The site on this rhodanese-like domain-containing protein from a Candidatus Competibacteraceae bacterium poses a problem of mixed chemistry. Exposed aromatic rings lie near glutamates, an arginine and a lysine, so an antibody must cover greasy surface while accommodating both signs of charge. All structures and binding effects described here are predictions from modelled interfaces, not measurements.

Target sequence: MSLRKIAIAVGLLLTAVAGAEPVQDIDNTQLQDLIAAGVPVIDVRTAGEWQQTGIIAGSHLMTFFDEQGKYDAQGWLQALQRIAQPDQPVALICATGGRTKAIGQFLNTQVGYQQVYNVGEGIYAWMKAGHEVVPVE

Starting antibody Fv: VH: EVQLVESGGGLVQPGGSLRLSCAASGYPLFFDDLHWVRQAPGKGLEWVGMISPYSGFTRFNPNFKDRFTISADTSKNTAYLQMNSLRAEDTAVYYCATDRDGGFGLDYWGQGTLVTVSS VL: DIQMTQSPSSLSASVGDRVTITCKSSQSVLHPVLGLNLLAWYQQKPGKAPKLLIYWASDLESGVPSRFSGSGSGTDFTLTISSLQPEDFATYYCQQSNSDPLTFGQGTKVEIK

Numbering is sequential along each chain. Antibody residues are marked VH or VL, and unmarked residues belong to the target. Each mutant was compared with the parent, the best design up to that point.

The first mutant combined VH Phe30→His in CDR-H1 with VH Arg100→Gly in CDR-H3. The phenylalanine had packed against Gln52 and Thr53, while the arginine had grazed Thr96, Gly98 and Arg99. The pair was predicted to weaken affinity. No reliable pose emerged, leaving the cause unclear.

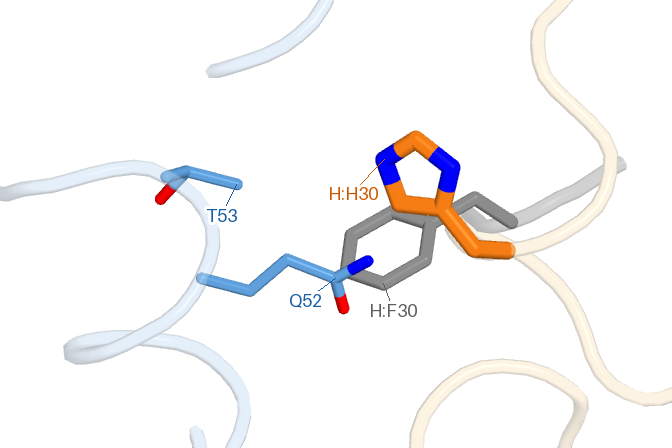
VH Phe30→His beside Gln52 and Thr53, with the old side chain gray, the new one orange and target residues blue. Here and below, any dashes link polar atoms that lie close in one sampled model; the discussion ignores those that don't recur across predictions.

VH Gly26→Tyr came with VH Asp101→Asn. The glycine backbone had hydrogen-bonded to Tyr124, and the aspartate had formed a salt bridge with Arg99 and hydrogen bonds to the Gly98 and Arg99 backbone. Modelled binding was judged far worse, and the pose was uncertain. Neutralizing the aspartate or crowding the glycine position could each have been responsible.

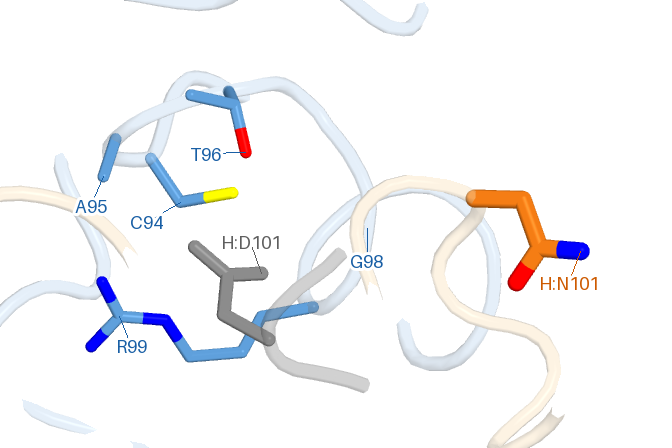
VH Asp101→Asn near Gly98 and Arg99, with the mutant laid onto the parent's pose.

VH Tyr54→Arg replaced a CDR-H2 ring resting on Glu49, while VH Arg100→Lys altered the light contact with Thr96, Gly98 and Arg99. Our screen predicted stronger binding, and this became the parent. VH Arg54 formed a salt bridge with Glu49, despite the nearby positive charge of Arg99, and VH Lys100 only brushed Gly98. Charge pairing was the plausible benefit, although neither mutation was tested alone.

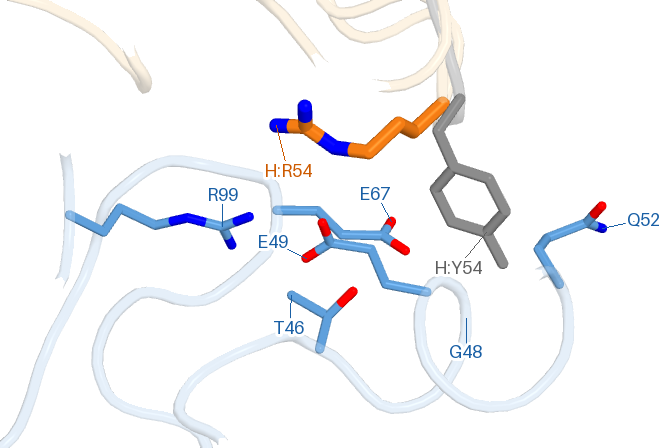
VH Tyr54→Arg with Glu49, Glu67 and Arg99.

In the light chain, VL Leu34→Tyr was paired with VL Tyr55→Gln. The CDR-L1 leucine had packed against Ala102 and Phe106, and the framework tyrosine had hydrogen-bonded to Lys101. Predicted affinity fell sharply. Without a trustworthy pose, a poor fit of the larger ring and loss of the lysine contact both remained possible.

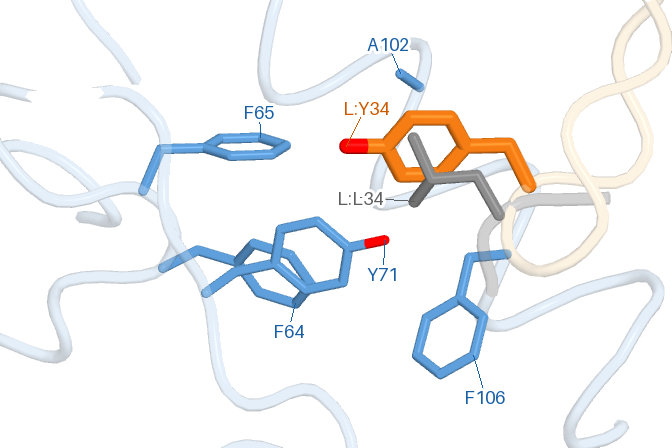
VL Leu34→Tyr among Phe65, Ala102 and Phe106.

VH Ser52→Lys changed a CDR-H2 residue with no steady target contact. Its computed binding was judged better, and the mutation was carried forward. The lysine just reached Glu67, and the pose shifted, costing several contacts, including the hydrogen bond from VH Asp101 to Gly98. Attraction to the acidic loop may have helped, but the contacts alone did not explain the gain.

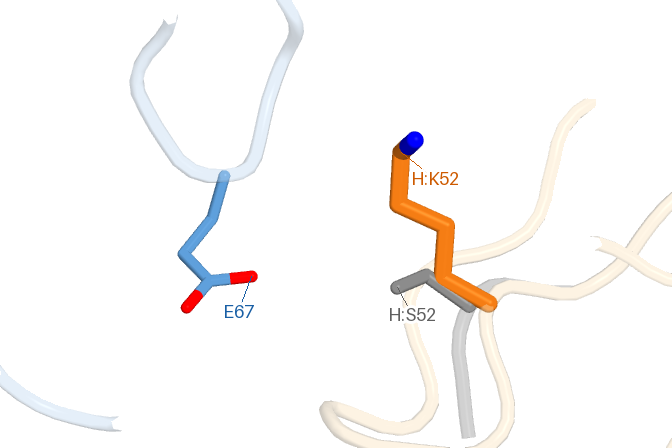
VH Ser52→Lys near Glu67.

VH Phe57→Tyr and VH Phe104→Glu followed. The former ring had lain against Gln68, the latter against Gly98 and Lys101. Binding was predicted to strengthen, and both mutations entered the parent. VH Tyr57 stayed on Gln68 and VH Glu104 on Gly98, while VH Asp101 lost its salt bridge with Arg99. An acid might suit the basic surroundings of Arg99 and Lys101, though it formed no salt bridge itself.

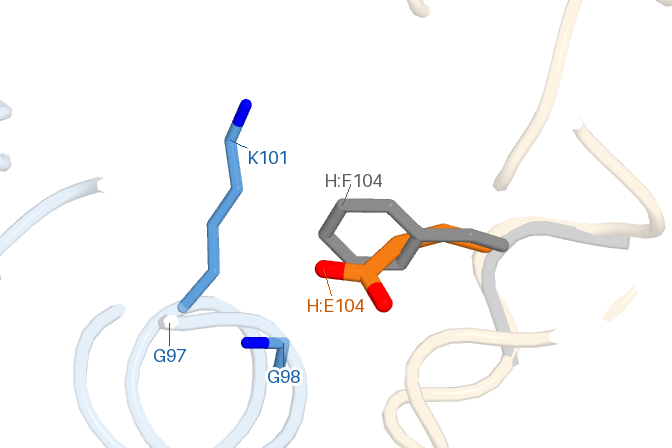
VH Phe104→Glu beside Gly98 and Lys101.

VH Asp32→Asn, at a hydrogen bond to Thr96, was combined with VH Lys100→Tyr, at a residue skimming Thr96, Gly98 and Arg99. Expected affinity dropped substantially. The asparagine kept the hydrogen bond, the tyrosine made only faint contact with Thr96 and Tyr124, and VH Glu104 left Gly98. Either the lost negative charge or the added bulk may have unsettled the fit.

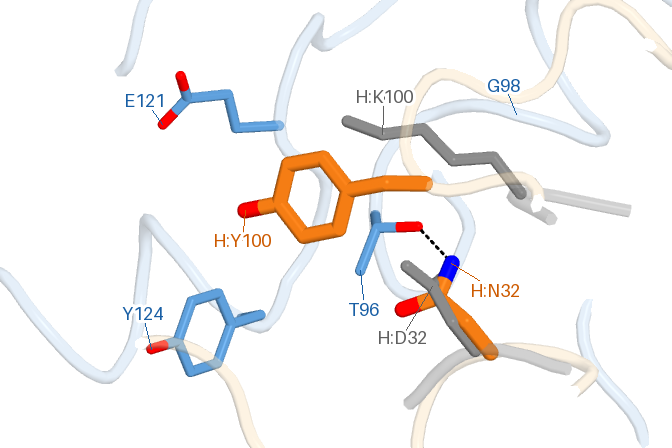
VH Lys100→Tyr and VH Asp32→Asn around Thr96, Gly98 and Tyr124.

VH Tyr27→Ala and VH Tyr57→Thr removed rings that had packed on Thr96 and Tyr124, and on Gln68, respectively. This mutant was judged far worse in the model. The alanine retained only Tyr124, and the threonine scarcely reached Glu67. Both small side chains probably covered too little surface.

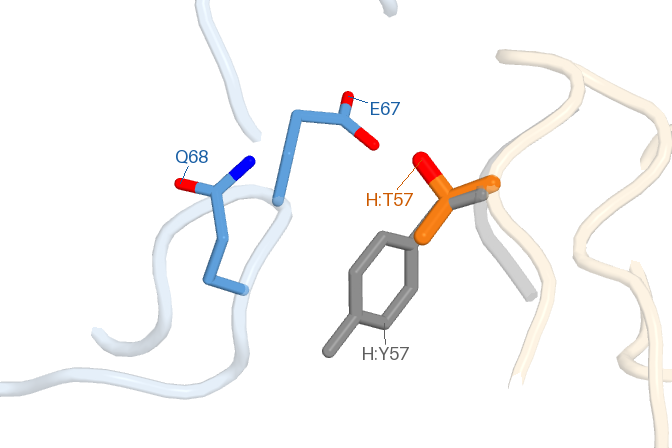
VH Tyr57→Thr near Glu67 and Gln68.

VH Phe30→Arg, at the contact with Gln52, came with VL Trp56→Val, whose CDR-L2 indole had spanned Lys101, Ala102 and Gln105. The screen predicted much weaker binding and gave no dependable pose. Valine could hardly have covered the same stretch of helix, but this pair alone could not assign the loss.

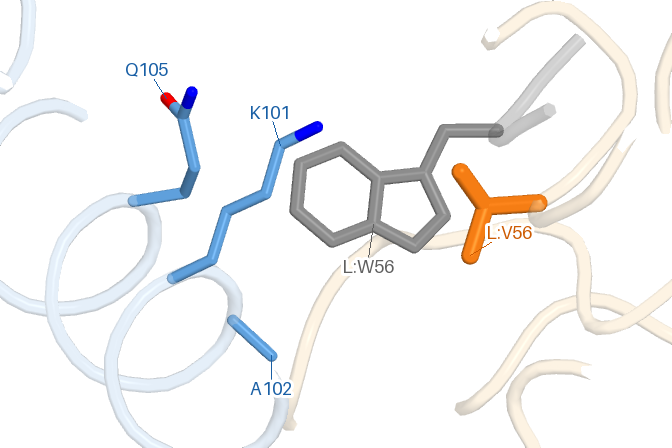
VL Trp56→Val against Lys101, Ala102 and Gln105.

VH Phe30→Arg was then made alone, again replacing the ring on Gln52. It left predicted affinity about the same, and the parent was retained. The arginine only grazed Gln52, suggesting that this packing mattered little and that losing VL Trp56 had caused the preceding decline.

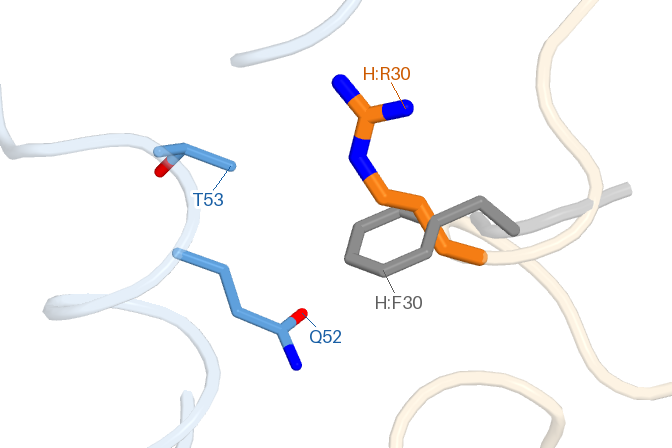
VH Phe30→Arg beside Gln52 and Thr53.

VH Lys52→Asn and VH Gly102→Pro changed two lightly engaged residues, one near Glu67 and the other near Gly98, Arg99 and Ala102. Computed binding was far poorer, with no settled pose. The asparagine removed a charge that had helped earlier, and proline may also have distorted CDR-H3.

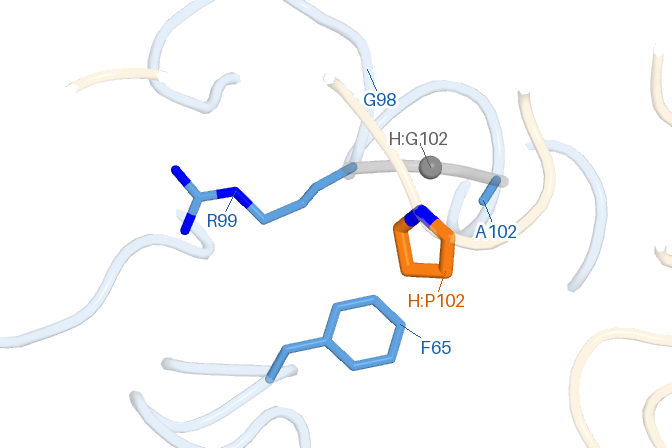
VH Gly102→Pro near Phe65, Gly98, Arg99 and Ala102.

VL Leu34→Ser altered a side chain that by now packed against Phe65, Ala102 and Phe106. Binding was predicted to weaken greatly. The pose shifted, and serine made only glancing contacts along the helix from Ala102 to Gln110. This single mutation implied that the hydrophobic patch needed a nonpolar side chain large enough to fill it.

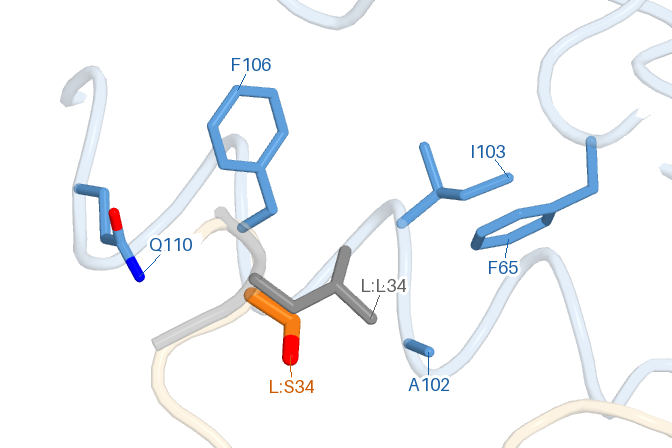
VL Leu34→Ser among Phe65, Ala102 and Phe106.

VH Gly102→Leu added a side chain where glycine had barely met Gly98, Arg99 and Ala102. Predicted affinity declined steeply. The leucine packed against Phe65, Arg99 and Ala102, but VH Asp32 lost its hydrogen bond to Thr96. The new packing apparently came at the expense of the surrounding fit, suggesting a need for glycine's small size or backbone freedom.

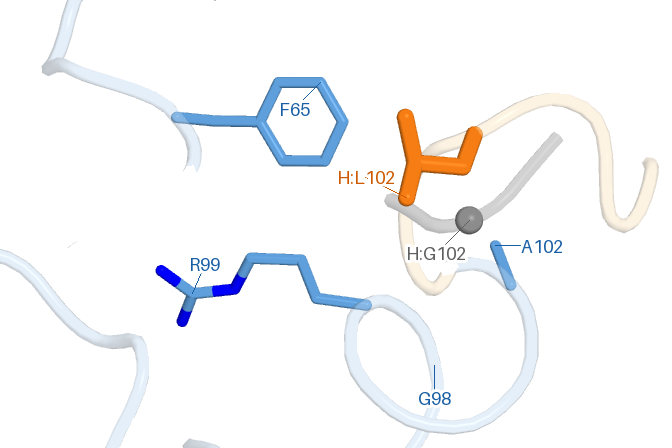
VH Gly102→Leu with Phe65, Arg99 and Ala102.

VH Phe31→Tyr was joined by VL Leu34→Gln. The phenylalanine had nestled against Ala95, Thr96 and Tyr124, and the leucine against Phe65, Ala102 and Phe106. The model judged binding far worse and could not place the antibody with confidence. Both mutations added polarity at packed positions, and the earlier serine result made the glutamine a likely contributor.

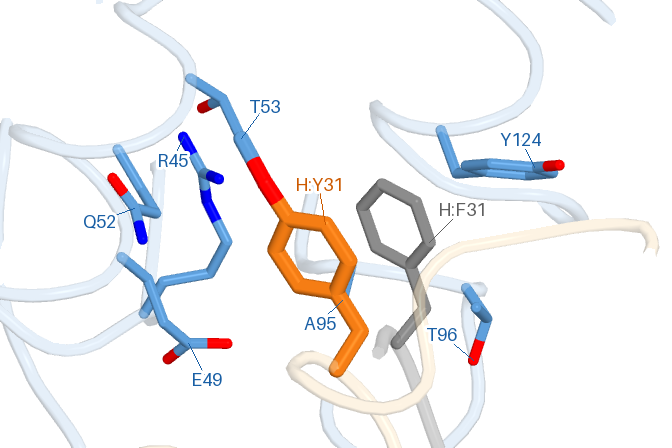
VH Phe31→Tyr near Ala95, Thr96 and Tyr124.

VH Phe30→Asn removed the ring on Gln52, while VH Lys100→Glu reversed the charge beside Thr96, Gly98 and Arg99. The screen predicted essentially unchanged binding, so neither was kept. In a shifted pose, the asparagine brushed Gln52, and the glutamate gained a salt bridge with Arg4 and a hydrogen bond to the Gly98 backbone. Those additions may have been offset by the rearrangement.

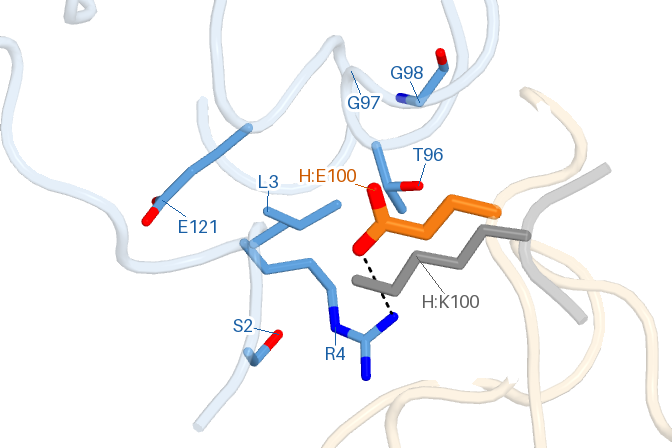
VH Lys100→Glu with Arg4 and Gly98.

VH Tyr57→Leu and VL His31→Phe replaced residues packed on Gln68 and Tyr71, respectively. Modelled affinity fell markedly. The leucine hardly touched Glu67 and Gln68. The phenylalanine engaged Phe65 as well as Tyr71, and a few contacts appeared elsewhere, but VL Val33 lost Phe106. Removing the ring at VH 57 had again accompanied a loss, though disturbance of CDR-L1 could also have explained it.

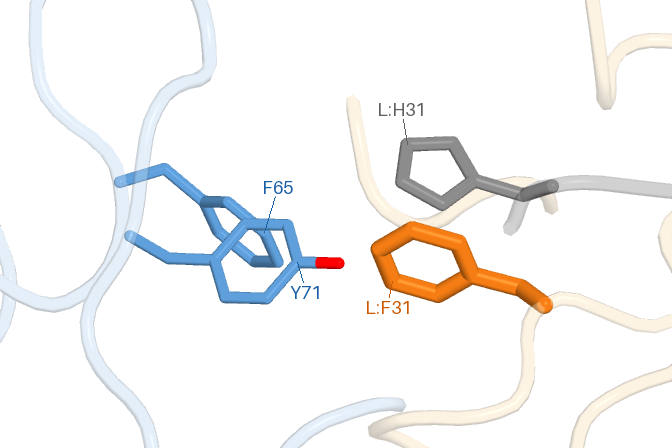
VL His31→Phe against Phe65 and Tyr71.

VH Tyr57→Phe restored the starting residue at the Gln68 contact. Computed binding was judged equivalent, and the tyrosine stayed. Phenylalanine packed on Gln68 too, so the hydroxyl appeared dispensable, which pointed to VH Phe104→Glu as the source of their earlier joint gain.

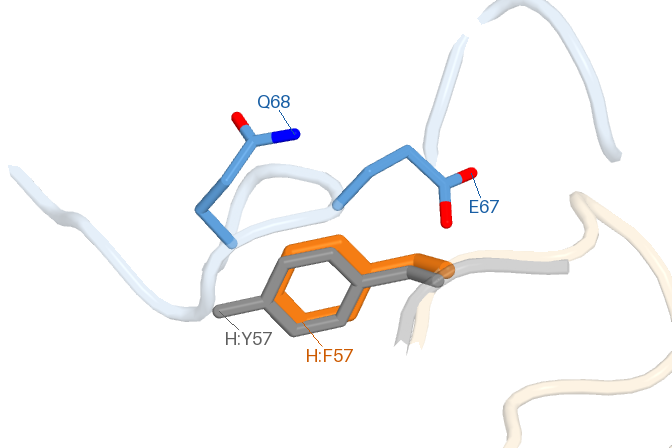
VH Tyr57→Phe beside Glu67 and Gln68.

The best design overall carried VH Ser52→Lys, Tyr54→Arg, Phe57→Tyr, Arg100→Lys and Phe104→Glu, with VL unchanged. It was predicted to bind far better than the starting antibody, through an interface modelled with moderate confidence, in which VH Arg54 bridged both Glu49 and Glu67.

Final antibody Fv: VH: EVQLVESGGGLVQPGGSLRLSCAASGYPLFFDDLHWVRQAPGKGLEWVGMIKPRSGYTRFNPNFKDRFTISADTSKNTAYLQMNSLRAEDTAVYYCATDKDGGEGLDYWGQGTLVTVSS VL: DIQMTQSPSSLSASVGDRVTITCKSSQSVLHPVLGLNLLAWYQQKPGKAPKLLIYWASDLESGVPSRFSGSGSGTDFTLTISSLQPEDFATYYCQQSNSDPLTFGQGTKVEIK

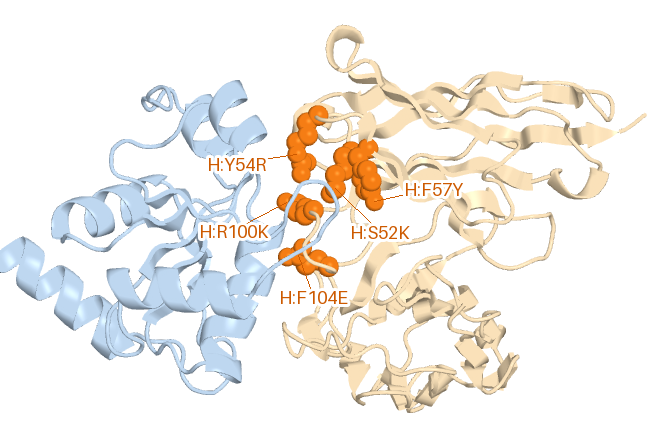
The final complex, with the target pale blue, the antibody pale orange and side chains differing from the start as orange spheres.

For this target, the predictions favored charges matched to their surroundings: basic residues at VH 52 and 54 toward Glu49 and Glu67, and an acid at VH 104 near Gly98. They also favored preserving the packing, with leucine at VL 34 against Phe65, Ala102 and Phe106, tryptophan at VL 56 along the adjoining helix, and glycine at VH 102. Evidence from paired mutations supported, less firmly, keeping rings at VH 27 and 31 on Thr96 and Tyr124, either phenylalanine or tyrosine at VH 57 on Gln68, the aspartates at VH 32 and 101, and VL His31 and Tyr55. VH 30 tolerated polar replacements without benefit. The changes to avoid, by these predictions, were shrinking the large packing residues, making VL 34 polar and adding bulk at VH 102, even when that created new contacts.